User: The target is a STAS-like domain-containing protein from an unclassified Flavobacterium.

Target sequence: MVTKNILLVEFNEILFSRKLAEKVFKEKIETELNDKNITLCFDFSGVLTITHSFADEFFKILFLNIGCDNIKEKTTFKNYSDFNKKVLITAMKNNKNIC

Starting nanobody, numbered sequentially along the chain: QVQLQESGGGLVQAGGSLRLSCAASGTISSESLMGWYRQAPGKEREFVAAIDWDGSANYADSVKGRFTISRDNAKNTVYLQMNSLKPEDTAVYYCAVLQWDDDTDLVYYYWGQGTQVTVSS

Backbone model:
């Protein structure tokens, strides 16, 4: 099993907009979903802030495409600030109901 | 295109307050982020604060609790209230608008000309 690190700051130092969340999914996530040997690590090193619109769309797309039961086995998250952690957790909880 | 005009900078003693304003002209999208960056002499530009169109605000750790960002969407204007100013807050403050461009699938930064803030001890 191989962990693929996705360095989110490569997209922008401020993660905002639902469109940017769609771009992250299309460029770094979508092609990896069917590979059972890959887990994805979302690395927030260098990310200054994350808006609610980005985080909401990011988890919405992720849950719709991976499924809520598989998210824990397929993904991990690291290097977020305490403030950005709150934004990420809120968005994750809000989108759990899609499942 | 977006054009930005800052105002409100100046000289203030440590512990004092200033309020910066930045008016935007041109097309501003509902997913735009308005914000403030600053650059001290000999240093790289750094993030200060940003606010989305819903009013959700984010701050650099160095300014949390002292600075407040707000936004008037009817005037396309962003404000930065700076309280308890310190000499290390001395910098040129730049207004920024960040917008997604559907044609290029990229984020674009639009910048003002900057306004000087000088905090004396």
């Amino acid at each position: 099993m191989v962990t693929k690190n996705i360095l989110l700051v490569e997209f922008n130092e401020i993660l905002f907009s639902r469109k940017l969340a769609e771009k992250v999914f299309k460029e770094k996530i979508e092609t990896e979903l069917n590979d059972k040997n890959i887990t994805l690590c979302f690395d927030f090193s260098g990310v200054l802030t994350i808006t609610h619109s980005f985080a909401d769309e990011f988890f919405k797309i992720l849950f719709l495409n991976i499924g809520c039961d598989n998210i824990k086995e397929k993904t991990t998250f690291k290097n977020y600030s305490d403030f950005n952690k709150k934004v990420l957790i809120t968005a994750m909880k809000n989108n759990k109901n899609i499942c | 295109q977006v054009q930005l005009q800052e105002s409100g900078g100046g000289l203030v003693q440590a512990g004092g307050s200033l309020r910066l304003s930045c008016a935007a002209s041109g097309t501003i999208s509902s997913e735009s982020l308005m914000g403030w960056y600053r650059q001290a002499p000999g240093k790289e530009r750094e993030f200060v604060a940003a606010i989305d169109w819903d009013g959700s605000a984010n701050y650099a750790d160095s300014v949390k609790g002292r600075f407040t960002i707000s936004r008037d969407n009817a005037k396309n204007t962003v404000y930065l209230q700076m309280n308890s100013l310190k000499p290390e807050d001395t910098a040129v403050y730049y207004c920024a608008v960040l917008q997604w461009d559907d044609d290029t699938d990229l984020v674009y930064y639009y910048w003002g000309q900057g306004t000087q803030v000088t905090v004396s001890s």

Model: All structures and outcomes here are computed, with no lab measurement behind them.

User: Choose one label for the first round, E31Y+N58A+V107F: beneficial, detrimental or neutral.

Model: Detrimental, by prediction. In CDR1, Y31 rests on target K19 but gives up hydrogen bonds to target S17 and the R18 backbone. In CDR2, A58 loses the hydrogen bond to target T49 and the contact with F83. In CDR3, F107 trades target N12 for L20. New polar contacts from binder D52 and D54 apparently cannot compensate, so the start remains the working design.

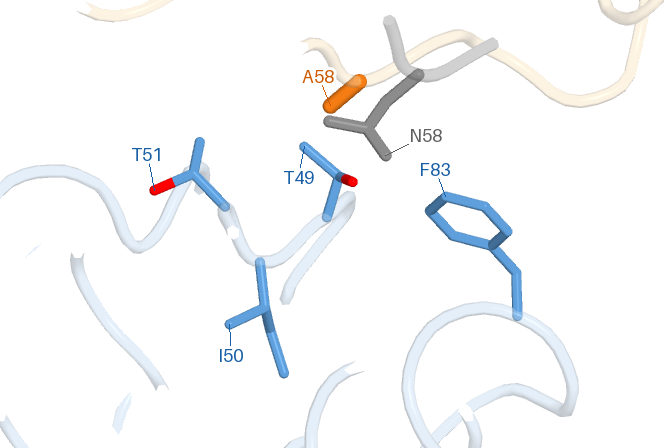
N58A near target T49, T51 and F83, with the old side chain gray, the new one orange and target residues blue. Each close-up shows one of several predicted models, with close polar atoms joined by dashes; only those that persist from model to model count as bonds in the text.

User: True or false: S56T+L98A+D102V would outperform the working design.

Model: False, it is predicted to fall far short, with no reliable binding pose. Binder S56 only grazes target H52, but in CDR3, L98 lies against target I14 and F16, and D102 forms a salt bridge with K19. Losing either anchor could explain the result.

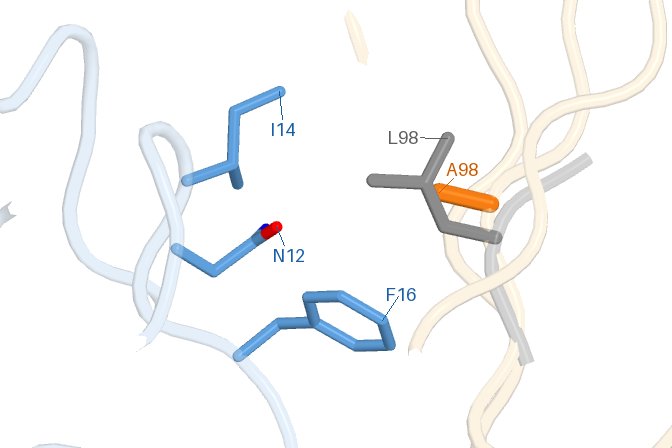
L98A beside target N12, I14 and F16.

User: Does Y109G compromise recognition of the target?

Model: Yes, severely in the prediction, which cannot place the binder with confidence. Y109 in CDR3 both leans on target N12 and hydrogen bonds to it. Glycine can do neither and may also loosen the loop.

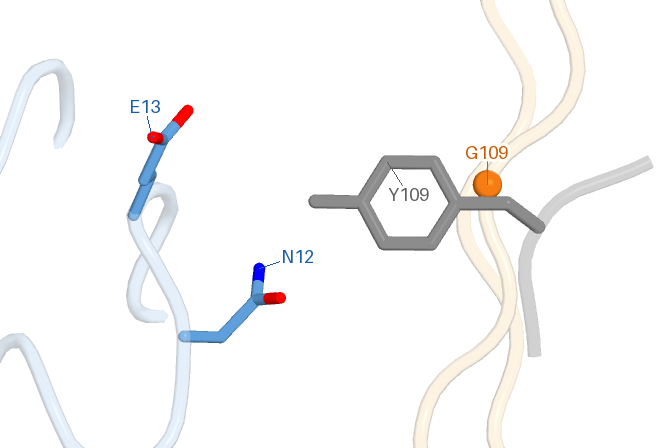
Y109G beside target N12 and E13.

User: Predict the effect of V107K+Y109F on complex formation.

Model: It is predicted to be strongly disfavoured, with no dependable pose. Lysine puts a charge where binder V107 meets target N12 and F16, while phenylalanine lacks the hydroxyl that Y109 can offer N12. Either could be responsible.

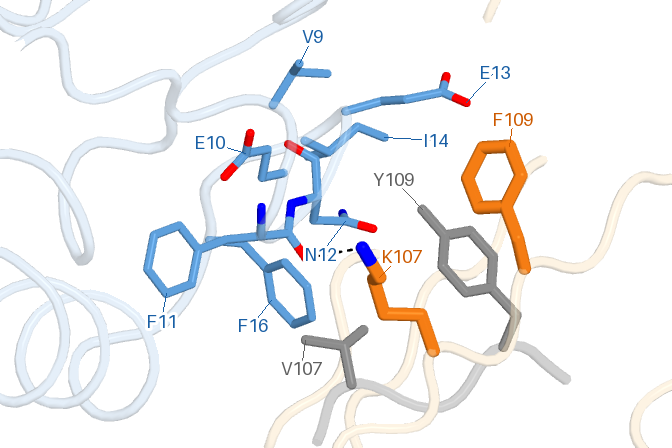
V107K+Y109F near target N12, E13 and F16.

User: Is L98Y beneficial, detrimental or neutral?

Model: Highly detrimental, as modelled. No convincing pose emerges, which suggests that the space leucine fills against target I14 and F16 cannot take a large, rigid ring.

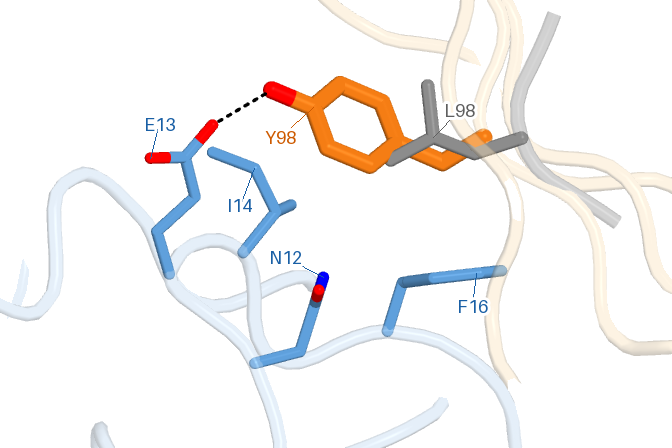
L98Y beside target I14 and F16.

User: True or false: E31K+L33Y would bind better than the working design.

Model: False, it is expected to do far worse, and its placement is uncertain. Binder E31 hydrogen bonds to target S17 and the R18 backbone, and lysine would bring positive charge to an already basic stretch. Tyrosine may also crowd target I14 and F16, where L33 of CDR1 sits.

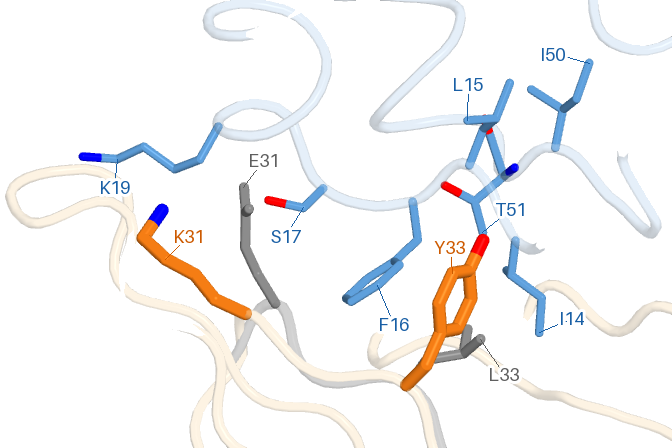
E31K+L33Y laid onto the earlier design's pose, near target I14, F16, S17 and K19.

User: Does N58Y compromise recognition?

Model: No, predicted recognition improves. Binder N58 hydrogen bonds to target T49 and touches F83. Tyrosine gives up that bond but spreads across target T51, H52 and F83 and hydrogen bonds to the H52 backbone, while binder L33 gains contact with T51. A broad ring with a polar tip seems to suit this patch, and N58Y enters the working design.

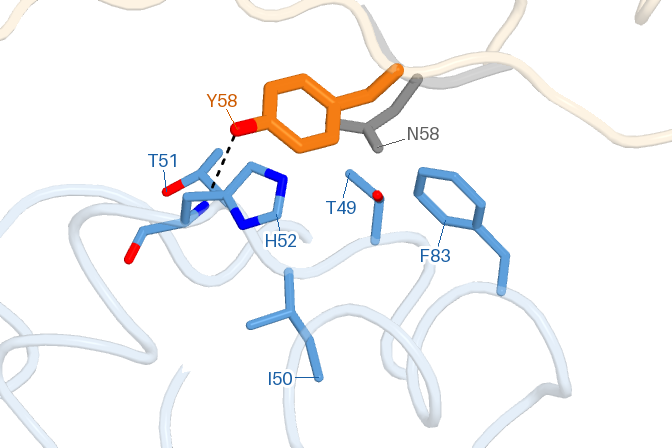
N58Y among target T49, T51, H52 and F83.

User: What does L98T do to complex formation?

Model: The prediction strongly disfavours it. Threonine still touches target F16 but no longer reaches I14, and a new contact between binder V107 and target L20 does not make up for it. The shorter, more polar side chain probably leaves this hydrophobic spot underfilled.

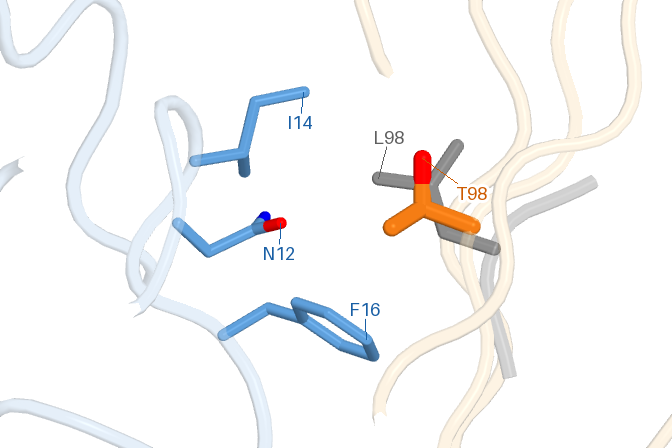
L98T beside target I14 and F16.

User: Which label fits L33W+Y58R+L106P?

Model: Very detrimental, according to a prediction that finds no trustworthy pose. Tryptophan may be too bulky for binder L33's place against target I14, F16 and T51. Arginine removes the ring lying on target H52 and F83. Binder L106 hardly meets target K23, but proline could distort CDR3. These effects cannot be separated.

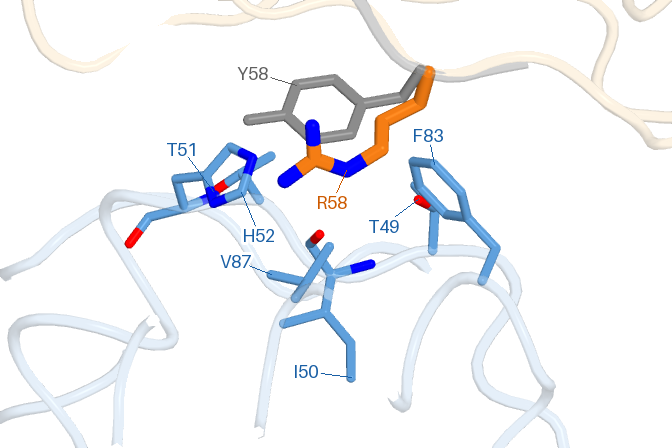
Y58R laid onto the earlier design's pose, near target T51, H52 and F83.

User: True or false: E31D+D52E+D105E would outperform the working design.

Model: True, it is predicted to outperform it. In CDR2, D52 has no steady partner, whereas the longer E52 touches target T51 and hydrogen bonds to S53. In CDR3, E105 keeps the backbone hydrogen bond with target K23 and adds a salt bridge to K26. The shorter D31 loses its bond to target S17. Extra reach at 52 and 105 plausibly outweighs that loss, and all three replacements are carried forward.

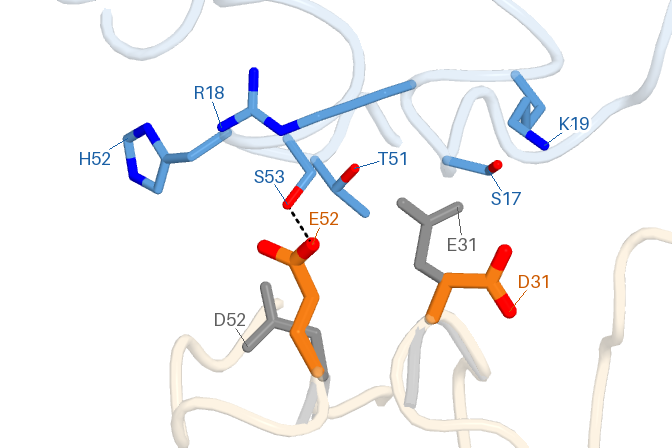
E31D+D52E with target S17, R18, K19, T51, H52 and S53.

User: Does S32D+W100V compromise recognition?

Model: No, recognition is computed to improve, and both join the working design. Binder position 32 has no steady contact before or after. In CDR3, W100 lies across target K19, L20 and K23, while V100 sits against F16 and K19. Binder D31 now bonds to the target R18 backbone and E52 to the S53 backbone, though L33 leaves I14. The smaller residue may let the loops settle, or the added charge may suit the basic surface nearby.

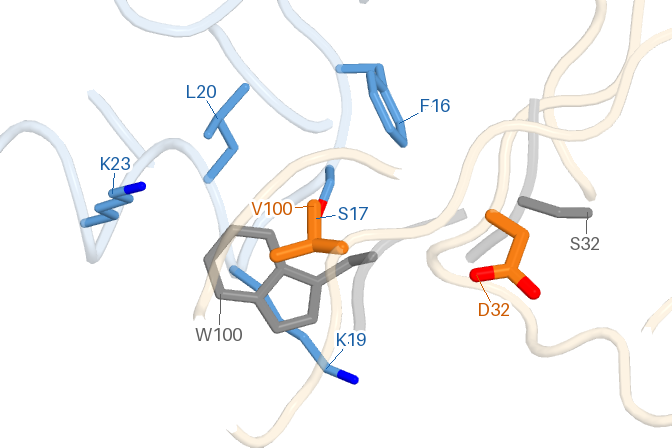
S32D+W100V near target F16, K19, L20 and K23.

User: Predict the effect of Y58N+Y109K on complex formation.

Model: It is predicted to be disfavoured. Binder N58 hydrogen bonds to target T49 and the I50 backbone but abandons T51, H52 and F83. Binder K109 swaps the hold on target N12 for a salt bridge with E13. The new polar links seem a poor trade for two tyrosines.

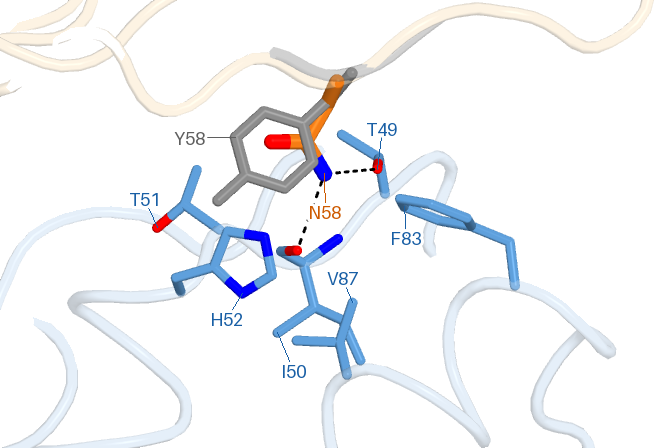
Y58N near target T49, I50, T51, H52 and F83.

User: How would you label Y58K+L106I+V107P?

Model: Strongly detrimental, in the prediction. Binder K58 touches target T49 and F83 but loses T51 and H52. I106 stays marginal, and P107 keeps valine's contacts with target N12, F16 and L20. Binder E105 loses its backbone bond with target K23, so a reshaped CDR3 may add to the cost of the missing ring.

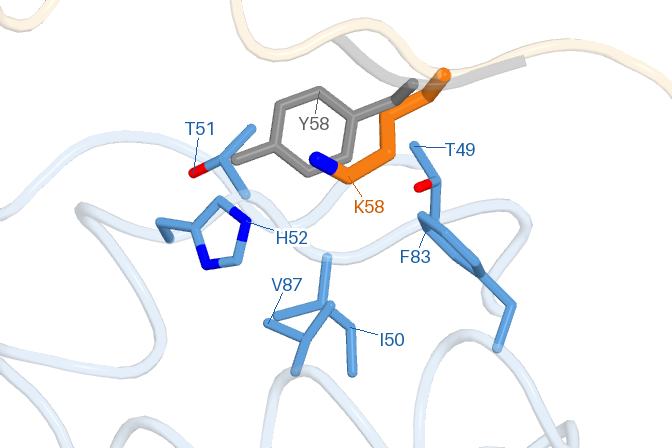
Y58K near target T49, T51, H52 and F83.

User: True or false: E52Q would beat the working design.

Model: False, its predicted binding is far poorer. Glutamine keeps the contact with target T51 and one hydrogen bond to S53, but loses glutamate's bonds to the H52 and S53 backbone. The salt bridge from binder E105 to target K26 also goes. Target H52 and S53 start a helix, where exposed backbone NH groups probably prefer a charged carboxylate to a neutral amide.

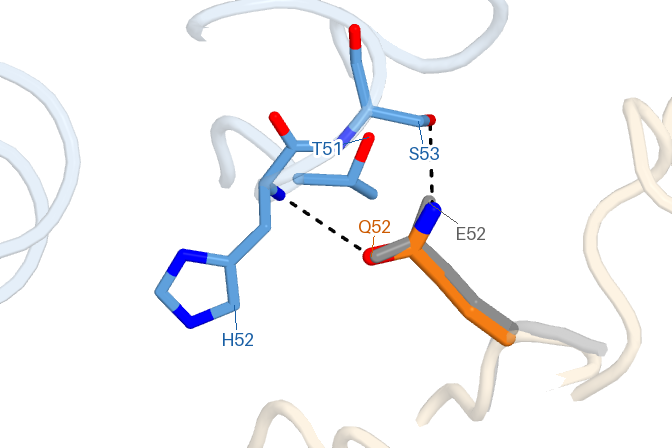
E52Q beside target T51, H52 and S53.

User: Does E52H+Q99F+E105Y compromise recognition?

Model: Yes, the modelled loss is large. Histidine at binder position 52 only brushes target S53, giving up glutamate's hydrogen bonds. Binder Y105 rests on target K19 and K23 without the K26 salt bridge or the backbone bond, and position 99 barely reaches target F16 either way. Removing the two acids is the likeliest cause.

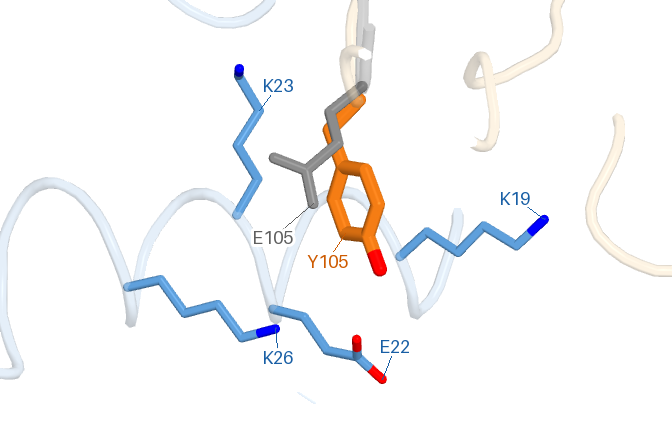
E105Y near target K19, K23 and K26.

User: What happens to complex formation with D31N+Y58L+Y109I?

Model: It is expected to be heavily disfavoured. Binder N31 loses the hydrogen bonds to target S17 and the R18 backbone. L58 keeps target T51 and F83 but not T49 or H52, and I109 loses hold of N12. Three sites weaken together, so none can take the blame alone.

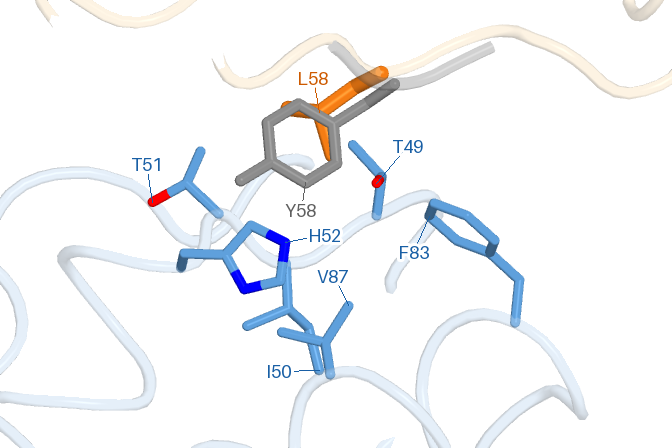
Y58L near target T49, T51, H52 and F83.

User: Beneficial, detrimental or neutral: S56Q+L98I?

Model: Detrimental by a wide predicted margin. In CDR2, Q56 makes fuller contact with target H52 than serine does. Binder I98 keeps target F16 but loses I14, which binder L33 picks up. The echo of L98T suggests that leucine's shape matters as well as its hydrophobicity, though Q56 may contribute.

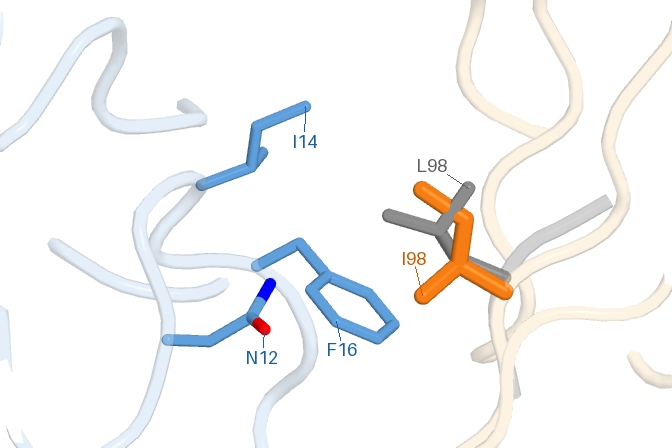
L98I beside target I14 and F16.

User: True or false: Y58W+L98S would outperform the working design.

Model: False, it is predicted to trail far behind. Binder W58 covers target T49, T51 and F83 but leaves H52, bonding to the I50 backbone instead. Binder S98 loses target I14, and E52 and E105 each lose a polar link. Since L98T alone fares so badly, tryptophan's share is unclear.

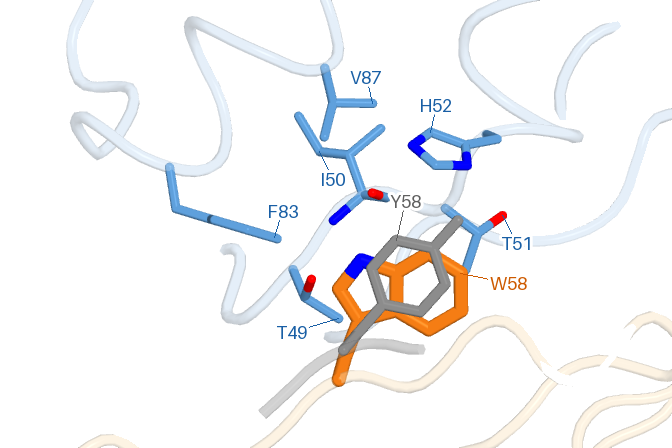
Y58W near target T49, I50, T51, H52 and F83.

User: Which design comes out best, and what does this target want from a binder?

Model: The best carries E31D+S32D+D52E+N58Y+W100V+D105E. It is predicted to bind far better than the start, with a confidently modelled interface.

Final sequence: QVQLQESGGGLVQAGGSLRLSCAASGTISSDDLMGWYRQAPGKEREFVAAIEWDGSAYYADSVKGRFTISRDNAKNTVYLQMNSLKPEDTAVYYCAVLQVDDDTELVYYYWGQGTQVTVSS

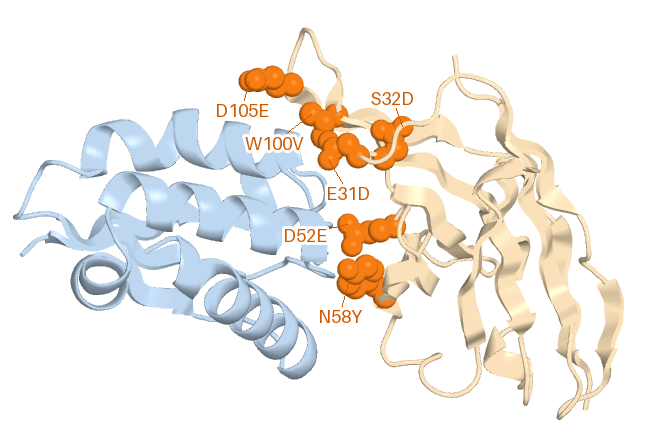
The whole final complex, with the target pale blue, the binder pale orange and side chains that differ from the start as orange spheres.

The predictions favor moderately sized hydrophobic side chains around target I14 and F16. Leucine at binder position 98 touches both, supported by L33, V100, V107 and framework F47. They also favor two tyrosines, Y58 across target T49, T51, H52 and F83, and Y109 against N12.

Around that core they favor acids. Binder E52 bonds to the target H52 and S53 backbone, D31 to S17 and the R18 backbone, D102 pairs with K19, and E105 with K26. Single replacements support Y58, E52, L98 and Y109 most directly, while evidence for the rest comes from combinations and contacts.

The predictions argue against shrinking, enlarging or rebranching L98, neutralizing E52, or giving up either tyrosine. Bulky rings at 33, and lysine or proline at 107, appear only in combinations that score poorly, so they are weaker warnings.